The binder, a 79-residue minibinder, covered a mostly helical surface on a YCII-related domain-containing protein from Corynebacterium. That surface combined an alanine-rich stretch, several acidic side chains, and neighbouring strand and loop residues. Every structure and outcome here was computed, and none was measured.

Target sequence: MKYFAVHYQYADESPEIVALRPVHREWLAALGAADQLVGSGPYTDGQGGALIIIRLPETATVSDAEELMDEDPFSREKALEGRSIREWNPVLNVFRSPDEDLN

Starting binder: SNPLEGPSEETLDRLLAGAEGMYERANTPVRADIALTQQEAIMKQLYRVTDSGEYKRELLRMLREARALLKKYRAQMQQ

Structure prediction before any mutation:
């Protein structure tokens, strides 16, 4: 698998982001069901924005990741102030829920 | 959506249409794989939530087709 770090830029209080967040999260859940989402969440420091970690086939490029993320309701509705995507290597990954390990 | 409850059939139909559009625009095996993988996952959820026996049968046909295509594209990506 190839991993990508997606950084979103948006104001913390953006009315557009707040209004779109439910449909954005529905879209992310589809990525999750497809094993294409590793983790996602807003930054909590009051400066806005979010980090989304995705995983795609080994031959995927940043261009393929850009095409996928263009489907995000945040992107389609032009609610983001910016977006950057970089290849990422999960050398150490401990994001799995303790509940998942106990199942 | 409510994280404690799964998506509605209406939401899943919308998400499936999006993944179908991605497949229609896919111009490489890897992009086809990304789109079809979403279609498969969404169709499995639709199968669980719909009350329509006719839709369940259609979803099974669509799932078989998507899985056959995924096998084909994954073989191409390994070459």
């Amino acid at each position: 698998m190839k991993y990508f770090a997606v950084h979103y830029q948006y104001a913390d209080e953006s009315p557009e982001i707040v209004a779109l967040r439910p449909v954005h999260r529905e879209w992310l859940a589809a990525l999750g069901a497809a094993d294409q989402l590793v983790g996602s969440g807003p930054y909590t420091d009051g400066q806005g924005g979010a980090l989304i970690i995705i995983r795609l086939p080994e031959t995927a490029t940043v261009s393929d990741a850009e095409e996928l993320m263009d489907e995000d309701p945040f992107s389609r509705e032009k609610a983001l102030e910016g977006r950057s995507i970089r290849e990422w290597n999960p050398v150490l990954n401990v994001f799995r829920s303790p509940d998942e390990d106990l199942n | 959506s409510n994280p404690l409850e799964g998506p509605s059939e209406e939401t899943l139909d919308r998400l499936l249409a999006g993944a179908e559009g991605m497949y229609e625009r896919a111009n490489t095996p890897v992009r086809a794989d990304i789109a079809l993988t979403q279609q498969e996952a969404i169709m499995k959820q639709l199968y669980r939530v719909t009350d329509s026996g006719e839709y369940k049968r259609e979803l099974l046909r669509m799932l078989r087709e998507a899985r056959a295509l995924l096998k084909k594209y994954r073989a191409q990506m390994q070459q």

Each variant was compared with its parent, the best design up to that point.

## Valine in place of Ile42

Ile42, in the binder's second helix, rested against the target's Ala30. With valine there, predicted affinity was essentially unchanged, and the parent stayed. The shorter side chain only grazed Ala30, suggesting that a small nonpolar residue could serve without a snug fit.

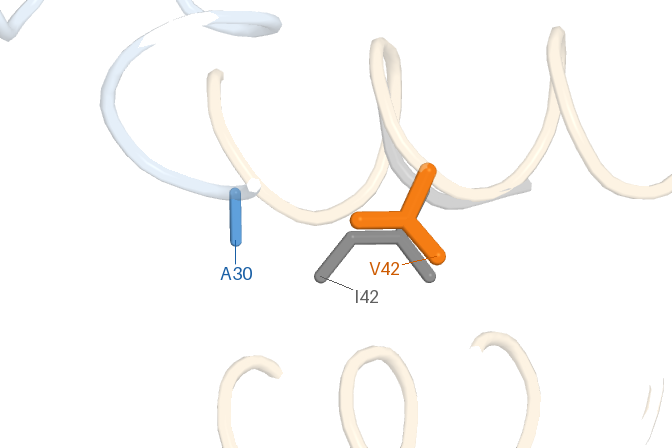
Valine in place of Ile42 by the target's Ala30, with the old side chain gray, the new one orange and target residues blue. In every panel, a dashed line is a polar contact in that particular model; the discussion ignores those that don't recur across predictions.

## Lysine in place of Arg31

The binder's Arg31, also in the second helix, hydrogen-bonded to the target's Ser63 and formed salt bridges with Asp64 and Glu67. Lysine was predicted to weaken binding and was dropped. It kept the Glu67 salt bridge but merely lay against Asp64 and lost Ser63. Arginine's broad guanidinium group probably reached more partners at once than lysine's amine could.

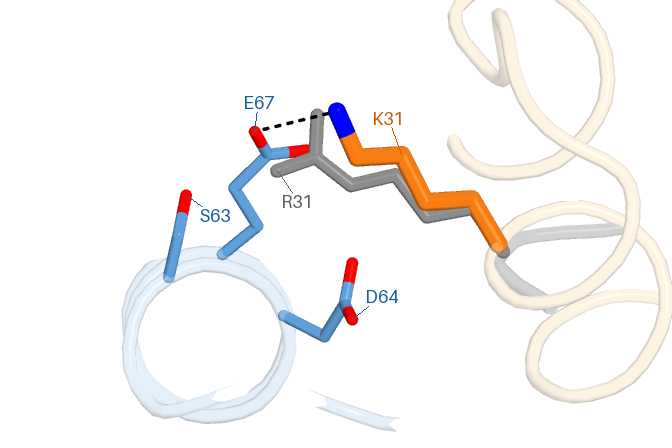
Lysine in place of Arg31, with the target's Ser63, Asp64 and Glu67.

## Serine in place of Ala41

Ala41, in the binder's second helix, sat against the target's Ala33 and Ala34. The serine variant performed on a par with the parent in silico and was not kept. Serine still met Ala34 and hydrogen-bonded to the backbone of Ala33, but the binder's Ile42 lost contact with the target's Ala30. Gain and loss may have cancelled.

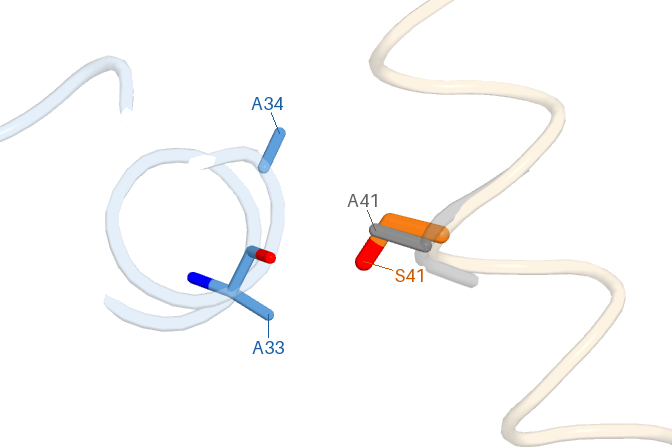
Serine in place of Ala41, with the target's Ala33 and Ala34.

## Arginine in place of Ile42

The binder's Ile42, against the target's Ala30, was next changed to arginine. Predicted affinity fell sharply, so isoleucine remained. Arginine found no lasting partner, although the binder's Gln38 settled against the target's Gln36. Since valine had been tolerated with little contact, the likely problem was a long, charged side chain at a small nonpolar site.

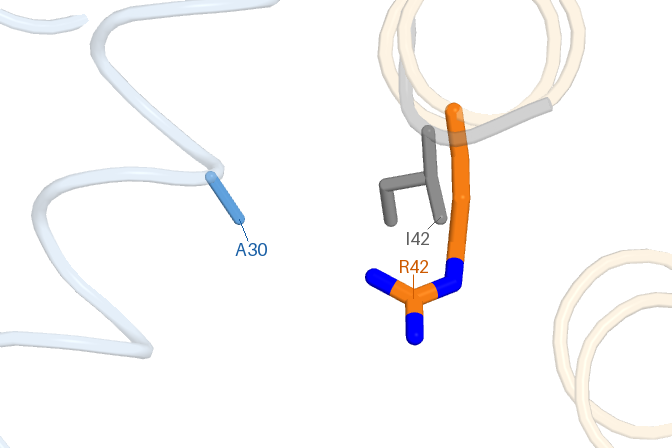
Arginine in place of Ile42, with the target's Ala30.

## Leucine in place of Met77

Met77, in the binder's third helix, only brushed Pro57 and Thr59 in a target loop. Leucine made no appreciable difference to predicted binding, and the parent stood. It just reached Thr59, so one loosely placed hydrophobic side chain had apparently replaced another.

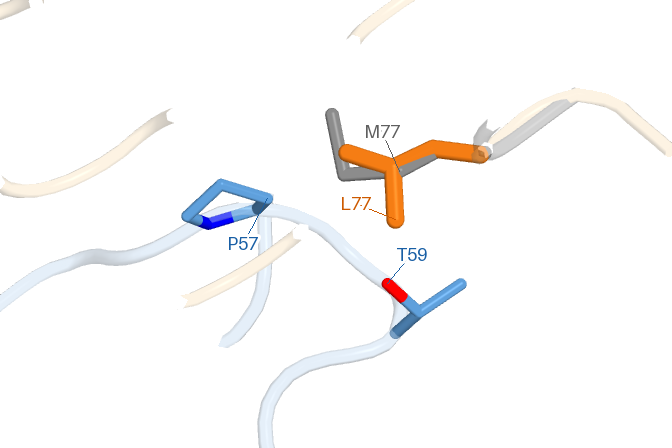
Leucine in place of Met77, with the target's Pro57 and Thr59.

## Glutamine in place of Met77

Glutamine was then tried for the binder's Met77, at the same glancing contact with the target's Pro57 and Thr59. This variant outperformed the parent in silico and became the new parent. Gln77 hydrogen-bonded to Thr59. An amide probably suited this polar partner better than methionine or leucine had.

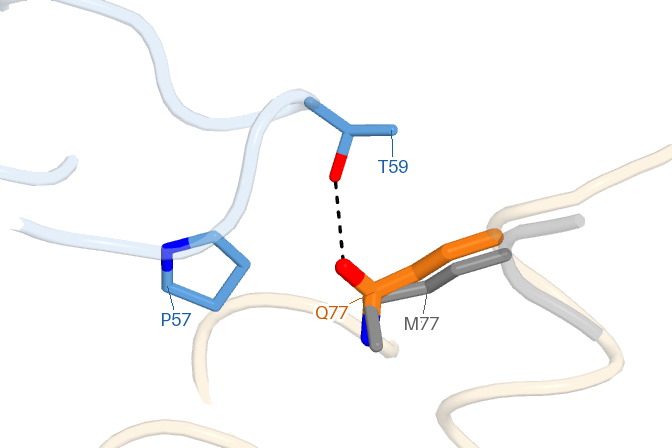
Glutamine in place of Met77, with the target's Pro57 and Thr59.

## Alanine in place of Pro3

Pro3, in the binder's N-terminal loop, had no persistent contact with the target. Alanine left predicted affinity about level and was not adopted. It made no lasting contact either, so the proline ring seemed to contribute little in this parent.

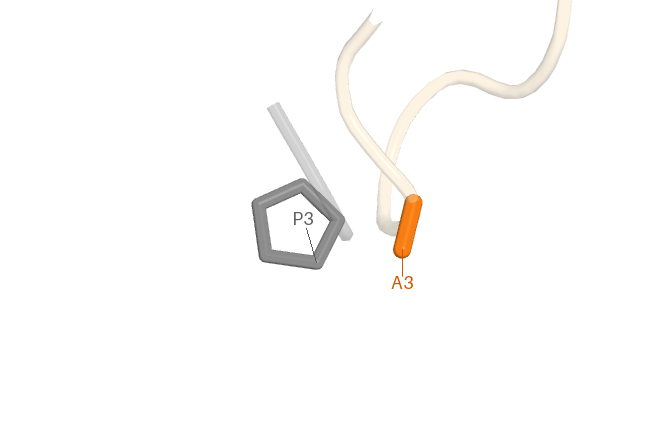
Alanine in place of Pro3, with no target residue near enough to draw.

## Lysine in place of Ala32

Ala32, in the binder's second helix, did not engage the target. Lysine was predicted neither to improve nor to impair binding, and alanine stayed. The neighbouring Arg31 gained a close contact with the target's Asp64, but the lysine found no partner. Positive charge apparently offered little without an acid within reach.

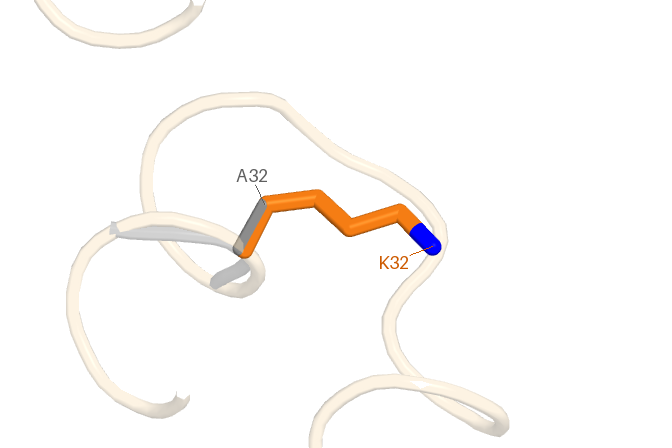
Lysine in place of Ala32, with no target residue near enough to draw.

## Phenylalanine in place of Asp33

The binder's Asp33, in the second helix, skimmed the target's Pro57. The phenylalanine variant underperformed in silico and was discarded. Its ring lay against Pro57, but the binder's Ile34 lost contact with the target's Leu68. The bulky ring may have gained a peripheral contact by disturbing a more useful one.

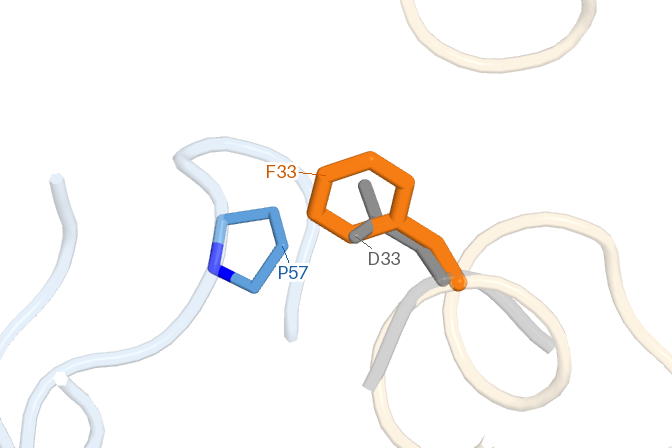
Phenylalanine in place of Asp33, with the target's Pro57.

## Serine in place of Thr37

Thr37, in the binder's second helix, nestled against the target's Ala34. Serine was predicted to impair binding severely, and threonine was retained. Serine made only faint contact with the target's Ala34 and Gln36, and the bond from the binder's Gln77 to the target's Thr59 disappeared. A hydroxyl without threonine's methyl group may have suited this nonpolar spot poorly.

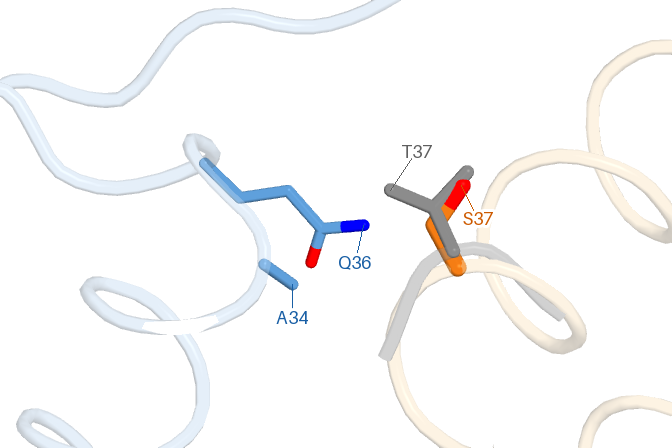
Serine in place of Thr37, with the target's Ala34 and Gln36.

## Glutamate in place of Gln45

Gln45, further along the binder's second helix, lightly touched the target's Ala33. With glutamate, predicted affinity rose, and this variant became the parent, carrying Gln77 with it. Glu45 had no lasting target contact, but the binder's Pro3 now lay against the target's Ala29, Gly32 and Ala33, while the binder's Met22 lost the target's Glu71. The benefit was probably indirect, perhaps from repositioning the N-terminal loop.

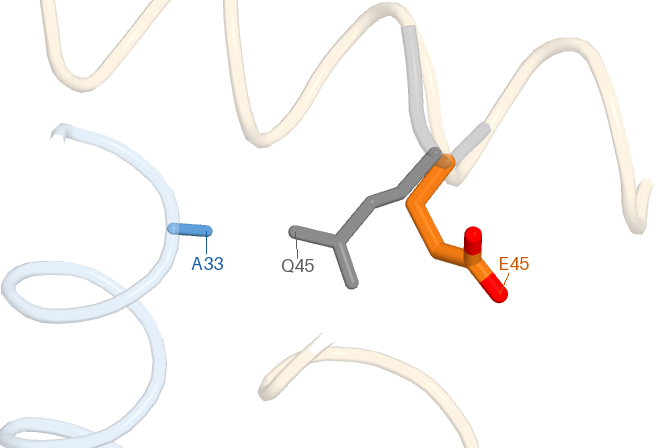
Glutamate in place of Gln45, with the target's Ala33.

## Asparagine in place of Gln38

Gln38, in the binder's second helix, hydrogen-bonded to the target's Gln36. Asparagine, a methylene shorter, was predicted to weaken binding greatly and was rejected. The hydrogen bond survived, but the binder's Pro3 lost the target's Ala29, Gly32 and Ala33. In the binder's first helix, Leu15 and Met22 gained contact with the target's Trp27 and Glu71, respectively, and Arg25 formed a salt bridge with the target's Glu67. Keeping the bond with a shorter side chain may have shifted the binder unfavorably.

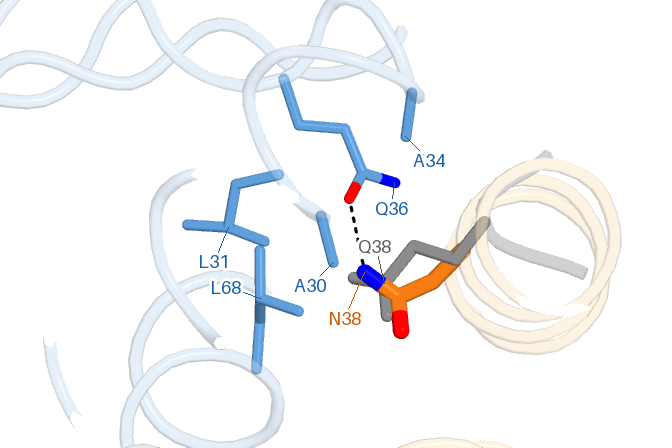
Asparagine in place of Gln38, with the target's Ala30, Leu31, Ala34, Gln36 and Leu68.

## Glutamate in place of Gln38

Glutamate offered the same length as the binder's Gln38, the hydrogen-bonding partner of the target's Gln36, but with a negative charge. Predicted affinity fell steeply, and glutamine stayed. Glu38 pressed against the target's Leu31 and Gln36 without the hydrogen bond. A carboxylate lacks the amide's donor and is costly to bury, so this site seemed to need both glutamine's reach and its neutral amide.

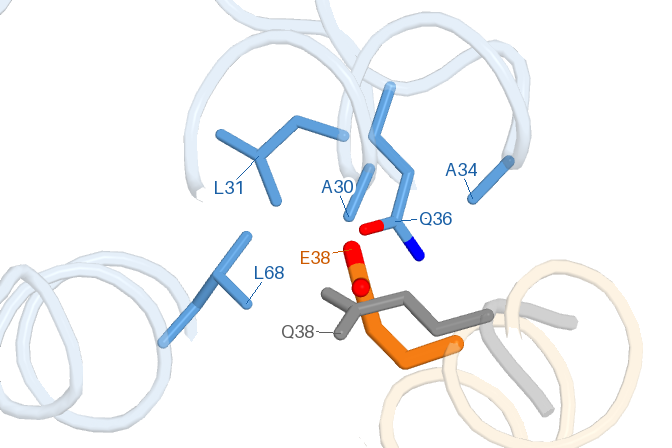
Glutamate in place of Gln38, with the target's Ala30, Leu31, Ala34, Gln36 and Leu68.

## Leucine in place of Pro7

Pro7, in the binder's N-terminal loop, made no sustained contact with the target. Leucine was predicted to impair binding and was not carried forward. It grazed the target's Glu26 and Ala29, while the binder's Ile34 lost the target's Leu68 and the binder's Gln77 lost its bond to Thr59. Proline's rigidity may have helped to position the loop, though the contacts did not explain these distant losses.

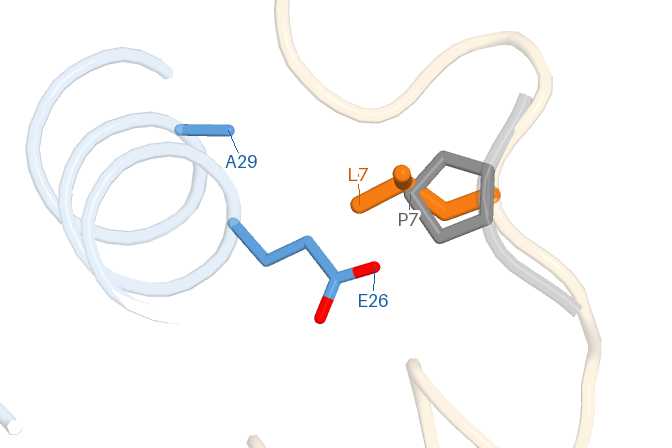
Leucine in place of Pro7, with the target's Glu26 and Ala29.

## Glutamate in place of Lys72

Lys72, in the binder's third helix, lay clear of the target. Reversing its charge with glutamate had no evident effect on predicted affinity, and the parent was kept. Glu72 also stayed clear, presumably too far away for its charge to matter.

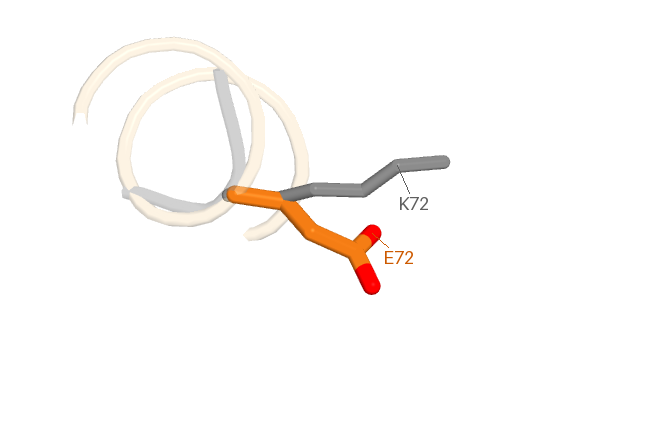
Glutamate in place of Lys72, with no target residue near enough to draw.

## Alanine in place of Thr37

The binder's Thr37, against the target's Ala34, was changed to alanine. This variant roughly matched the parent in silico and was not adopted. Like serine, alanine only brushed the target's Ala34 and Gln36, while the binder's Asp33 gained contact with the target's Pro57. Reduced contact alone therefore could not explain serine's result. Its polarity or its weaker helix preference was a likelier cause, although the two variants had different parents.

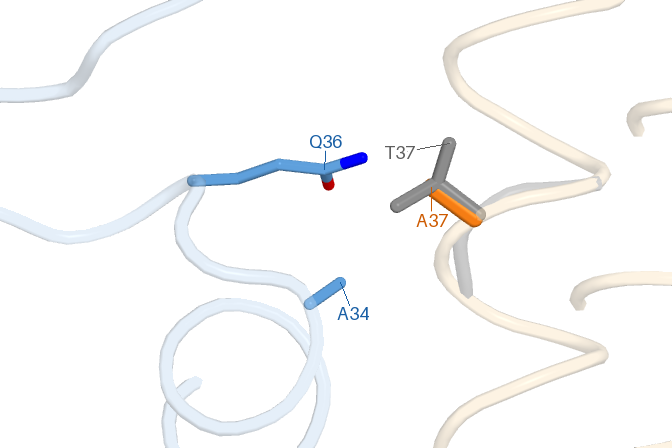
Alanine in place of Thr37, with the target's Ala34 and Gln36.

## The final design and what the target wants

The best design had glutamine in place of Met77 and glutamate in place of Gln45. It outperformed the starting binder in silico, and its interface was predicted with confidence.

Final binder: SNPLEGPSEETLDRLLAGAEGMYERANTPVRADIALTQQEAIMKELYRVTDSGEYKRELLRMLREARALLKKYRAQQQQ

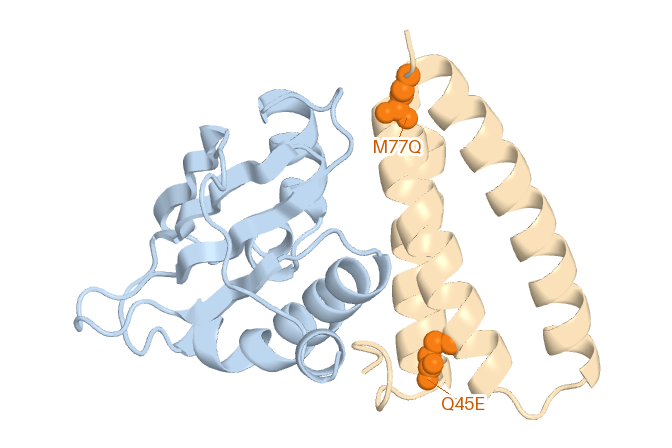
The final complex, with the target pale blue, the binder pale orange and the changed side chains, Glu45 and Gln77, as orange spheres.

The binder's second helix carried much of the interface. The predictions favored arginine at binder position 31, facing the target's Ser63, Asp64 and Glu67, and glutamine at 38, facing the target's Gln36. Against the target's Ala30, Ala33 and Ala34, they favored compact side chains: threonine or alanine at binder position 37, alanine or serine at 41, and isoleucine or valine at 42. Toward the edges, they favored glutamine at binder position 77, bonding to the target's Thr59, and glutamate at 45, which appeared to act indirectly.

Other modelled contacts were never tested by a change. The binder's Val30 met the target's Pro57 and Ala60, and its Ile34 met the target's Leu56, Pro57 and Leu68, with a backbone hydrogen bond to Gln36. In the first helix, the binder's Thr11 and Leu15 lay against the target's Glu26, and its Met22 against Leu68. The binder's Arg14 and Arg25 formed salt bridges with the target's Glu26 and Glu71, respectively, though Arg25 also sat near the target's like-charged Arg76. The binder's Leu4 joined Pro3, not retested after it made contact, over the target's alanine-rich stretch.

The predictions argued most strongly against arginine at binder position 42, serine at 37, and asparagine or glutamate at 38. They also disfavored lysine at 31, phenylalanine at 33 and leucine at 7. Overall, they favored small side chains over the target's alanines and polar groups with the reach and chemistry to meet their partners.